Fitting a minibinder to a TetR-like domain

How can a small protein cover a greasy patch while satisfying the charges around it? This site, on a tetracycline repressor-like C-terminal domain-containing protein, is mostly helical and mixes leucine, valine, methionine and tyrosine with polar and charged side chains. Burying hydrocarbon generally pays, while burying a polar group without a partner costs.

The target's sequence is MRDDLVTVLEFMRRRGLAKRHSALLRSVITQMHAHKELWRAYDENVIAARRATLRAVLRRGRESGEIRADVDLELLADLFTGPMLARAMLHEWKELPDGLAERIVDTVLEGVSPRR

The binder, a helical chain of 63 residues, starts as PETLSELLDKISEKLKSNKISKESRKKILKALGRAIAAFEDGDISEDELEEKIEELIDEIDKQ

Structure prediction before any mutation:
Amino acid sequence: MRDDLVTVLEFMRRRGLAKRHSALLRSVITQMHAHKELWRAYDENVIAARRATLRAVLRRGRESGEIRADVDLELLADLFTGPMLARAMLHEWKELPDGLAERIVDTVLEGVSPRR
Amino acid sequence: PETLSELLDKISEKLKSNKISKESRKKILKALGRAIAAFEDGDISEDELEEKIEELIDEIDKQ
Repeated sequence: MRDDLVTVLEFMRRRGLAKRHSALLRSVITQMHAHKELWRAYDENVIAARRATLRAVLRRGRESGEIRADVDLELLADLFTGPMLARAMLHEWKELPDGLAERIVDTVLEGVSPRR
Repeated sequence: PETLSELLDKISEKLKSNKISKESRKKILKALGRAIAAFEDGDISEDELEEKIEELIDEIDKQ
């Protein structure tokens, strides 16, 4: 589970670095947000698929007992992805250092692991 | 030759048309979203994304 979560978040970090370094890519993303049909295309067919992948990893972790059974998986998915989205919105992708994916995963998993 | 920005505007305006069936619209939106994601991930070039958008515009125009 941990390695899968780190992989998902590391891809998210790399996409953020691409947006930081490419004015063309940032322009495409901005233009998608300005047009409802373009945003719908991306949201329903890309973002939804990426979230479904994350949800499947989390579901397996709850079934295996690595995550407590009472944890809301939609909230947990938001907790994993939220830090990088906040850095995108508030810091223009500037704060995406190596090791960020691991630190997010390890911090969040400590909060949802079984109590002793 | 049209820029990527001009092609994105053009397909956005084409997608507002009520001449497109719901099924065709869904197919085109899916293909467009996947092409943008592939470009974001570095799997296709800017030129390849432009070509894909032009294909989708032509598909709309055949409606």

All structures and outcomes here come from a computer model, so they are plausible predictions that no experiment has checked. Each trial edits the binder's running best, initially the starting design, and is compared with it.

True or false: with K30R, the binder is predicted to hold the target less well? False; it does about as well. In the binder's second helix, Lys30 lies against the target's Asn45, and arginine does likewise. Either long, positive side chain seems to serve, and lysine stays.

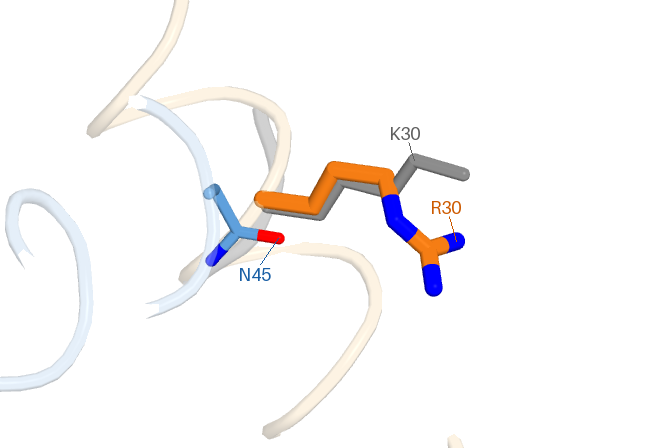
K30R beside the target's Asn45, with the old side chain in gray, the new one in orange and target residues in blue. In every panel, a dashed line is a polar contact in that particular model; the description keeps to bonds found in a majority of the models.

Which word fits the predicted binding of S5A, stronger or weaker? Weaker. Ser5, in the binder's first helix, hydrogen-bonds to the target's Gln31. Alanine keeps the backbone bond but has no hydroxyl for the side-chain one, and the binder's Leu15 also leaves the target's Glu37. The hydroxyl appears useful in this setting, so serine stays.

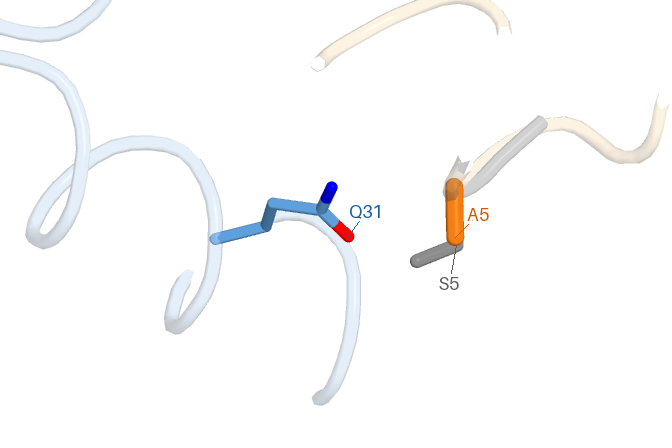
S5A and the target's Gln31.

Is R34K expected to enhance affinity, reduce it or leave it alone? Leave it about alone. Arg34, in the binder's second helix, only grazes the target's Val46, as does lysine. With the charge preserved and little contact at stake, there seems little to change, and the edit is dropped.

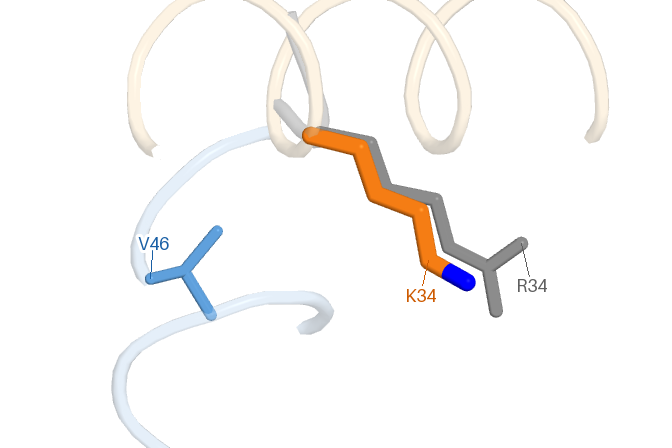
R34K near the target's Val46.

Would D9K+S12A make the binder better? Probably, yes, by the model's account. In the binder's first helix, Asp9 hydrogen-bonds to the target's Gln31 and His35, whereas lysine simply rests against Gln31. Ala12 gives up serine's hydrogen bond to His35 but still nestles against it and the target's Leu38. The binder's Phe39 gains the target's Val28, while its Ser5 loses the backbone bond to Gln31.

Hydrogen bonds disappear, yet the design improves, perhaps because polar groups must shed water to make them and a methyl suits a leucine neighbour. Neither edit can claim the credit alone, and both enter the running best.

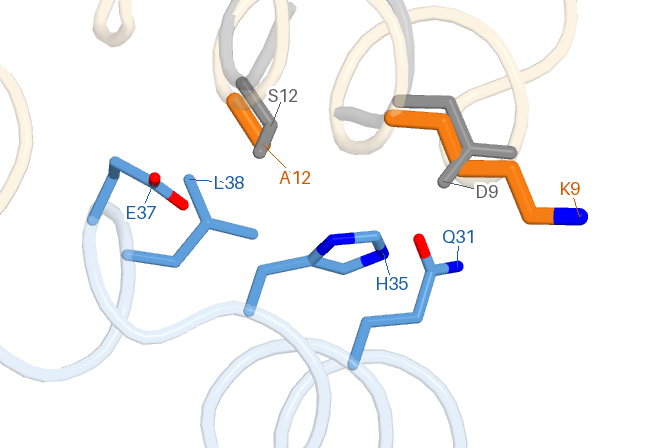
D9K+S12A with the target's Gln31, His35, Glu37 and Leu38.

True or false: K9T+F39Y lowers predicted binding? True. The binder's Thr9 hydrogen-bonds to the target's Gln31. In the second helix, Phe39 lies among the target's Leu24, Leu25 and Val28; tyrosine keeps only Leu24 and adds a hydrogen bond involving backbone with the target's Arg15. Trading greasy contact for polar bonds may be the cost, though the edits cannot be separated. Both are discarded.

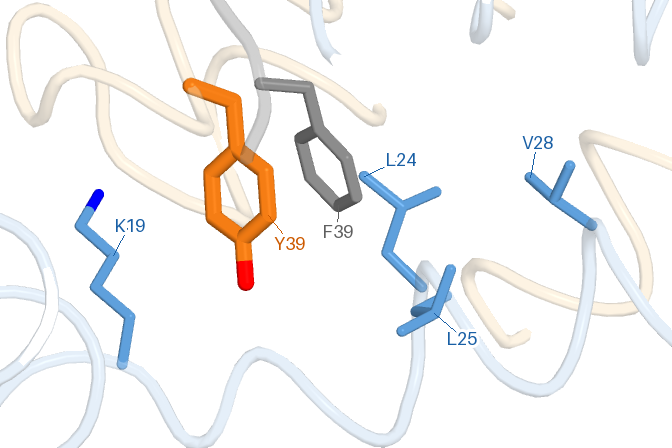
F39Y among the target's Lys19, Leu24, Leu25 and Val28.

Is modelled binding stronger or weaker with L4H+L8I? Weaker. Both positions lie in the binder's first helix. The more polar His4 keeps the target's Leu24 but loses Val28, and Ile8, branched closer to its backbone, keeps Val28 and Gln31 but loses Leu38. Other contacts shuffle, with the binder's Ser5 switching from the target's Gln31 to Ser27. The leucines seem to cover this nonpolar surface better, and they stay.

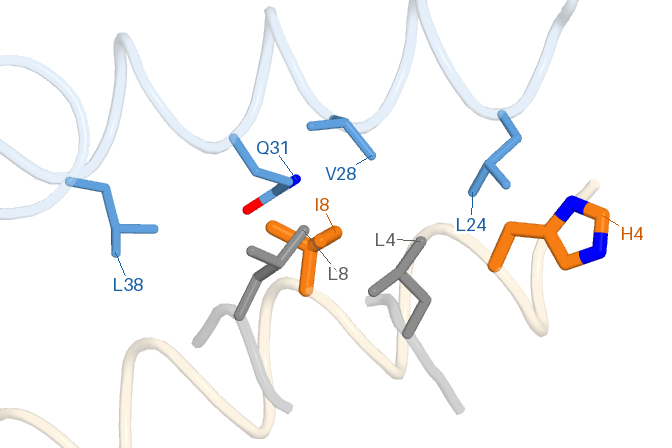
L4H+L8I facing the target's Leu24, Val28, Gln31 and Leu38.

Where does K9R+G33Q fall in predicted affinity: enhancing, reducing or neutral? Strongly reducing. The model cannot place this variant reliably, so its contacts are unknown. Beforehand, the binder's Lys9 rests on the target's Gln31, and Gly33, in the second helix, skims the target's Ala41, Tyr42 and Val46. Glutamine may be too large for that gap, although the arginine could contribute. Neither is kept.

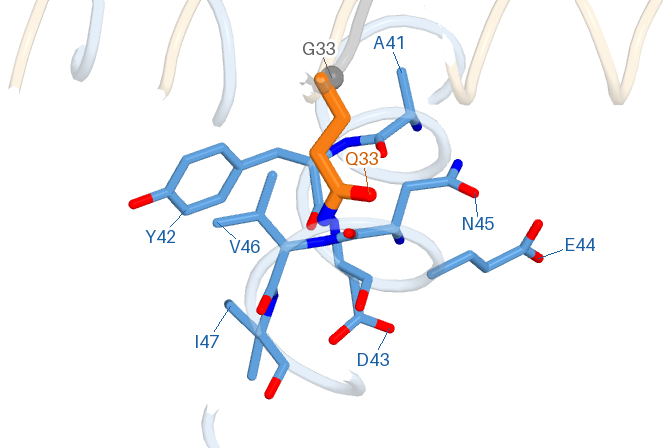
G33Q, with the variant laid onto the earlier design's pose, near the target's Ala41, Tyr42, Asn45 and Val46.

Would R25K+I36V improve the binder? The prediction says yes. In the binder's second helix, Arg25 only brushes the target's Arg40, a like charge, whereas lysine forms a salt bridge with the target's Glu37. Val36 keeps isoleucine's contacts with the target's Met32 and Tyr42 and adds Val28.

The binder's Leu29 and Leu32 now reach the target's Leu38, and its Asp41 pairs with the target's Arg15. Meanwhile its Leu8 leaves Leu38, and its Leu15 and Lys16 leave Glu37. The smaller valine may let the helix settle closer, but the new charge pairing could matter as much. Both edits are carried forward.

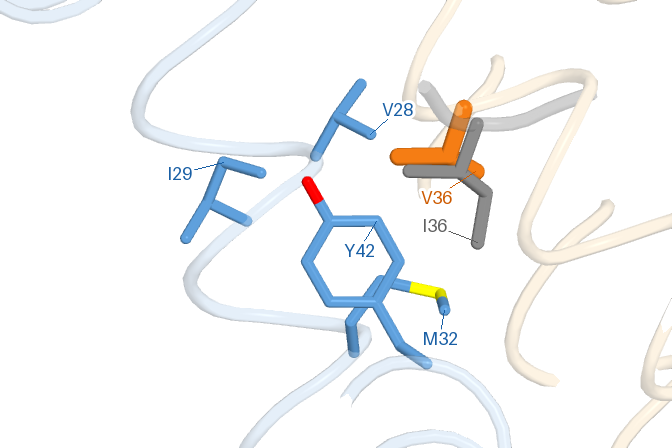
I36V with the target's Val28, Ile29, Met32 and Tyr42.

True or false: E2M weakens computed binding? False; it is about unchanged. Position 2 lies in the loop at the start of the binder, where neither glutamate nor methionine touches the target consistently. The greasy side chain apparently finds nothing to cover, and glutamate stays.

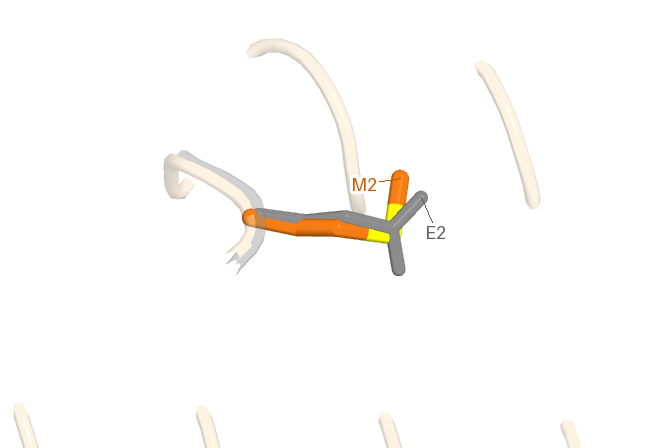
E2M, with no target residue close enough to draw.

Should we expect stronger or weaker binding from L8S? Far weaker. The binder's Leu8 lies against the target's Val28 and Gln31. Serine still touches Val28 and hydrogen-bonds to the target's Ser27, but the interface shifts: the binder's Leu4 loses Val28, its Ser5 loses Gln31 and its Ala12 loses His35. New contacts elsewhere evidently fail to compensate. This lone edit suggests that leucine's nonpolar bulk anchors the first helix, and it is retained.

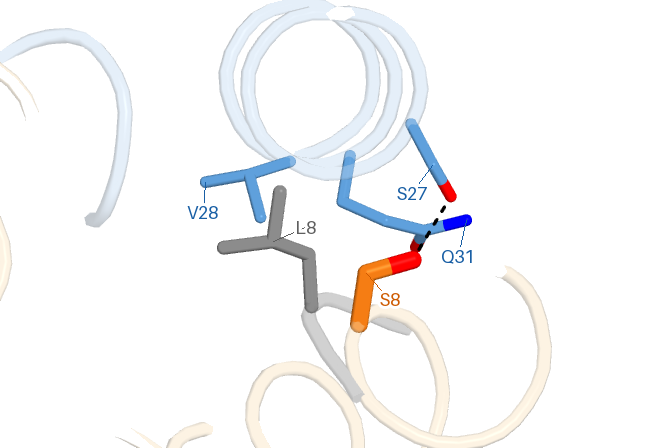
L8S, with the old binder laid onto the new pose, beside the target's Ser27, Val28 and Gln31.

Does K30R+A37E raise predicted affinity, lower it or neither? It lowers it. The binder's Arg30 keeps the target's Asn45. In the same helix, Glu37 keeps alanine's contact with the target's Val46 and adds a salt bridge to Arg50. However, the binder's Leu32 loses the target's Leu38, and its Val36 loses Val28. Since K30R alone was neutral earlier, suspicion falls on the glutamate, whose bulk may prop the helix away. The pair is dropped.

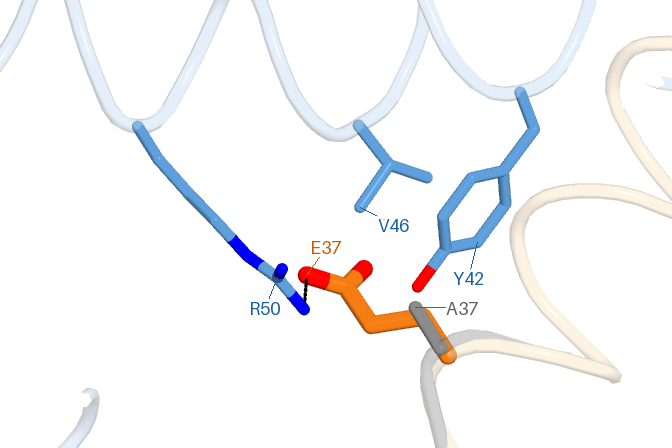
A37E near the target's Tyr42, Val46 and Arg50.

Would L15K+L29M give a better binder? Probably not; the model finds it much worse. The binder's Leu15, in the first helix, grazes the target's Leu38, while lysine makes no lasting contact. In the second helix, Met29 keeps Leu38 but loses leucine's contact with the target's Ala41. The binder's Ala12 also leaves the target's His35 and Leu38, and its Leu8 leaves Val28. Either edit might unsettle the nonpolar cluster around Leu38, and neither is kept.

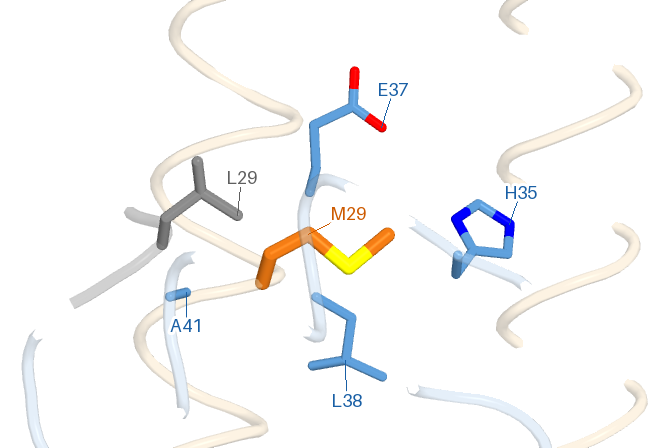
L29M with the target's His35, Glu37, Leu38 and Ala41.

True or false: R34K, made on the present running best, reduces predicted binding? False; it is about level. Once again, either side chain on the binder only skirts the target's Val46. The position seems peripheral, and arginine remains.

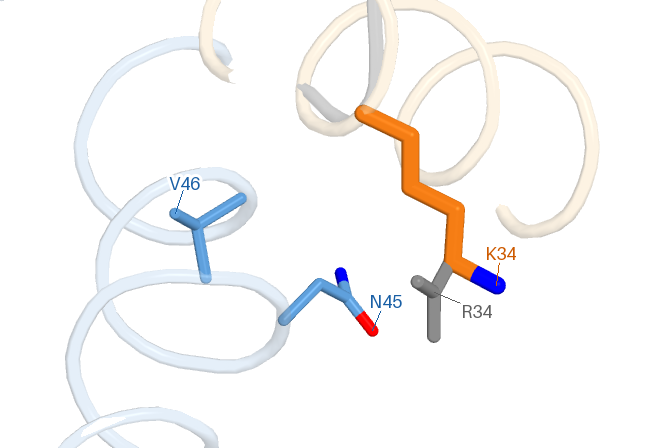
R34K near the target's Asn45 and Val46.

Stronger or weaker: what is predicted for K9S+A37L? Much weaker. The binder's Lys9 by now only brushes the target's Gln31 and His35, and serine makes a hydrogen bond to Gln31. Leu37 touches the target's Val46, as alanine does, but the binder's Val36 loses the target's Val28. Glutamate at 37 came with that same loss, which hints at crowding, though Ser9 may share the blame. Both edits are set aside.

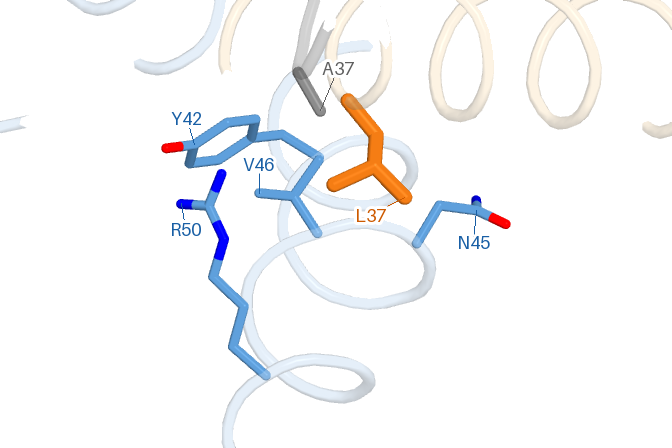
A37L facing the target's Tyr42, Asn45, Val46 and Arg50.

Is S5L+A12S modelled as affinity-enhancing, affinity-reducing or neutral? Affinity-reducing. The binder's Leu5 trades serine's hydrogen bond with the target's Gln31 for contact with Ser27 and Val28. Its Ser12 regains the bond to the target's His35, while its Val36 loses Val28. The result fits a preference for alanine at 12, but the change at 5 could equally explain it. The running best stands.

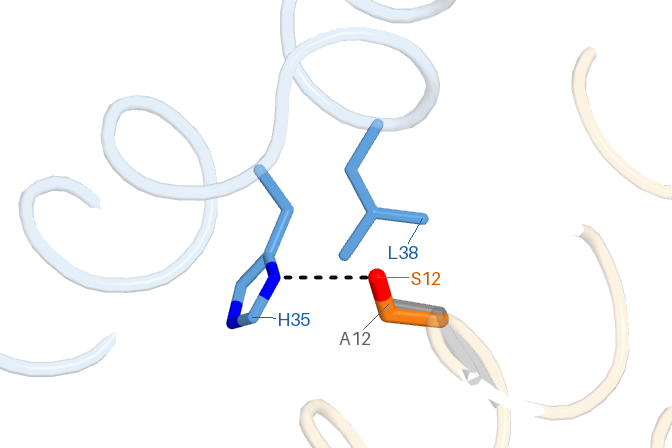
A12S beside the target's His35 and Leu38.

Would L29A+K30R help the binder? Probably not; its predicted binding is worse. The binder's Ala29 still touches the target's Ala41 but falls short of Leu38, while Arg30 keeps the target's Asn45. Amid other shifts, the binder's Lys25 loses its salt bridge to the target's Glu37, and its Leu32 loses Leu38. Given the earlier neutrality of K30R, the missing leucine bulk is the likelier cause. Neither edit is adopted.

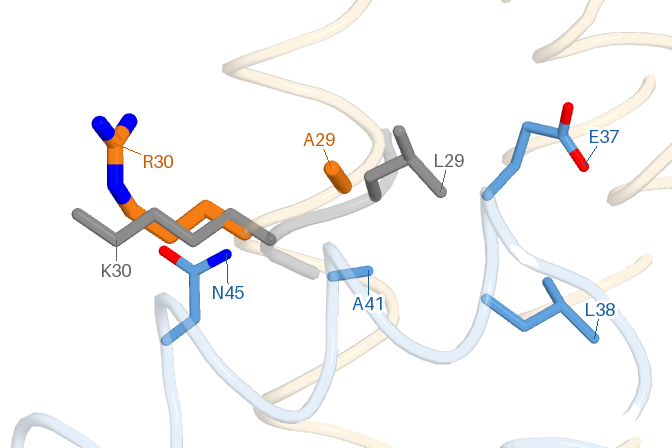
L29A+K30R with the target's Glu37, Leu38, Ala41 and Asn45.

True or false: with A37G, the binder is expected to bind less well? False; it is predicted to bind better. The binder's Ala37 presses on the target's Val46, whereas glycine only skims Tyr42, Val46 and Arg50. Elsewhere, the binder's Leu8 gains the target's Met32, and its Leu29 gains the target's Glu37. Glycine usually destabilises a helix, but here losing the methyl may allow a closer approach, consistent with the setbacks involving glutamate and leucine. A37G joins the running best.

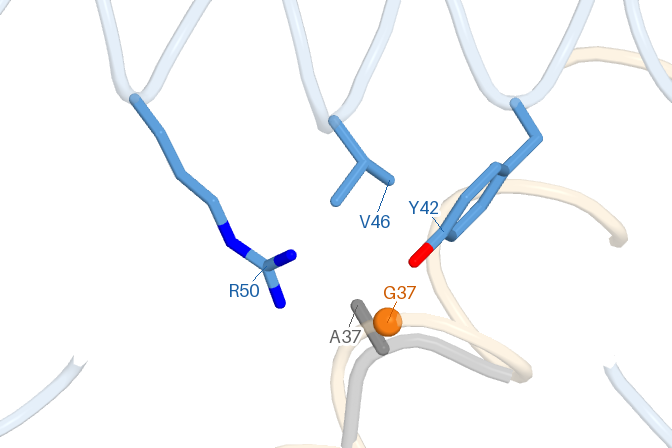
A37G near the target's Tyr42, Val46 and Arg50.

Does K19P make computed binding stronger or weaker? Neither; it is about equal. The binder's position 19 sits in a loop, with no sustained target contact as either lysine or proline. The loop seems to tolerate proline's rigid ring without benefit, so lysine stays.

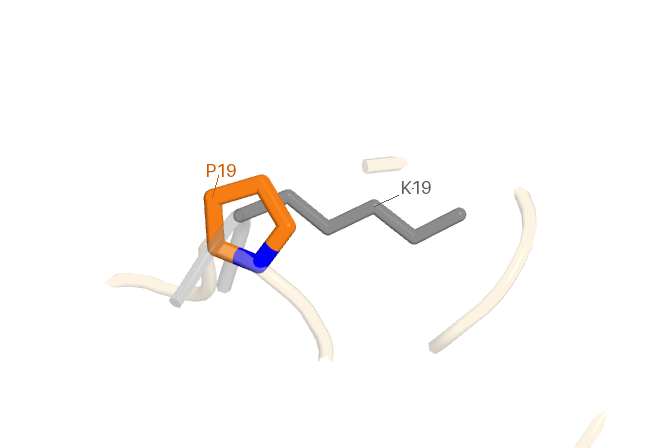
K19P, with no target residue near enough to show.

How would you class the predicted affinity of S5A+G33A: enhanced, reduced or unchanged? About unchanged. The binder's Ala5 loses the hydrogen bond to the target's Gln31 and merely brushes it. Ala33 settles against the target's Ala41 and Tyr42, where glycine makes only glancing contact with Tyr42 and Val46. Since S5A alone hurt earlier, a gain at 33 may offset a loss at 5, or the serine may matter less now. The pair is not kept.

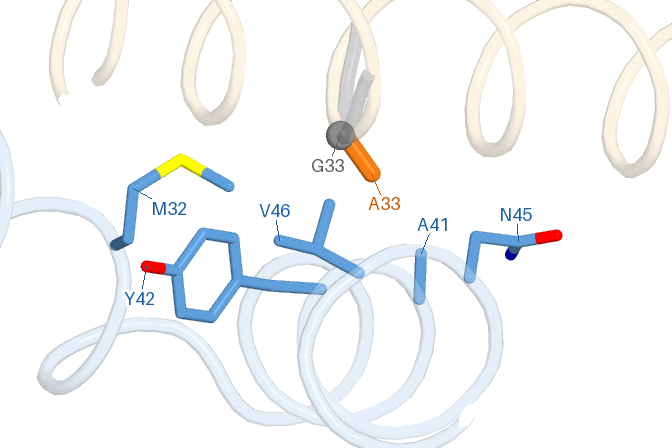
G33A with the target's Met32, Ala41, Tyr42, Asn45 and Val46.

The overall best carries D9K+S12A+R25K+I36V+A37G. It is predicted to bind far better than the starting design, with a confidently modelled interface.

Its sequence is PETLSELLKKIAEKLKSNKISKESKKKILKALGRAVGAFEDGDISEDELEEKIEELIDEIDKQ

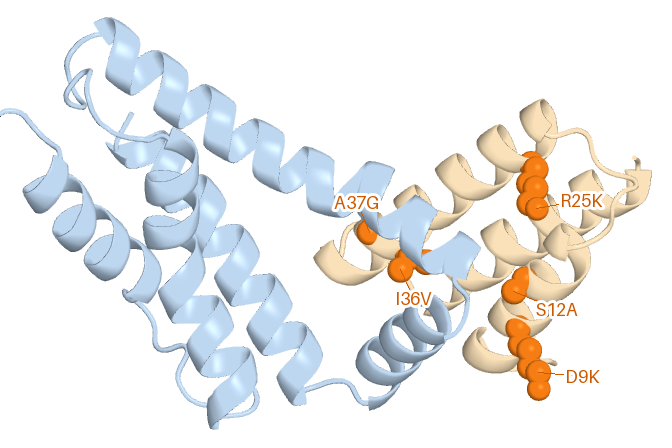
The final complex, with the target in pale blue, the binder in pale orange and side chains that differ from the start as orange spheres.

So what does this target want? The predictions favor a close-fitting nonpolar face. The binder's Leu4, Leu8, Val36 and Phe39 cover the target's Leu24, Leu25, Val28, Met32 and Tyr42, while the binder's Ala12, Leu29 and Leu32 gather around the target's Leu38. Leucine at 8 has the clearest support. The binder's second helix seems to need small residues where it passes the target's Tyr42 and Val46: glycine at 37, and glycine or perhaps alanine at 33.

Around that face, the favored design pairs the binder's Ser5 with the target's Gln31, and its Lys25 with the target's Glu37. Its Glu40 and Asp41, never edited, meet the target's positive patch of Arg15, Lys19 and Arg50. Binder positions 2, 19, 30 and 34 tolerate the substitutions tried. The predictions argue against bulk at 37 and probably 33, against shrinking the leucines or making them polar, and against buying a hydrogen bond or salt bridge at the expense of nonpolar fit.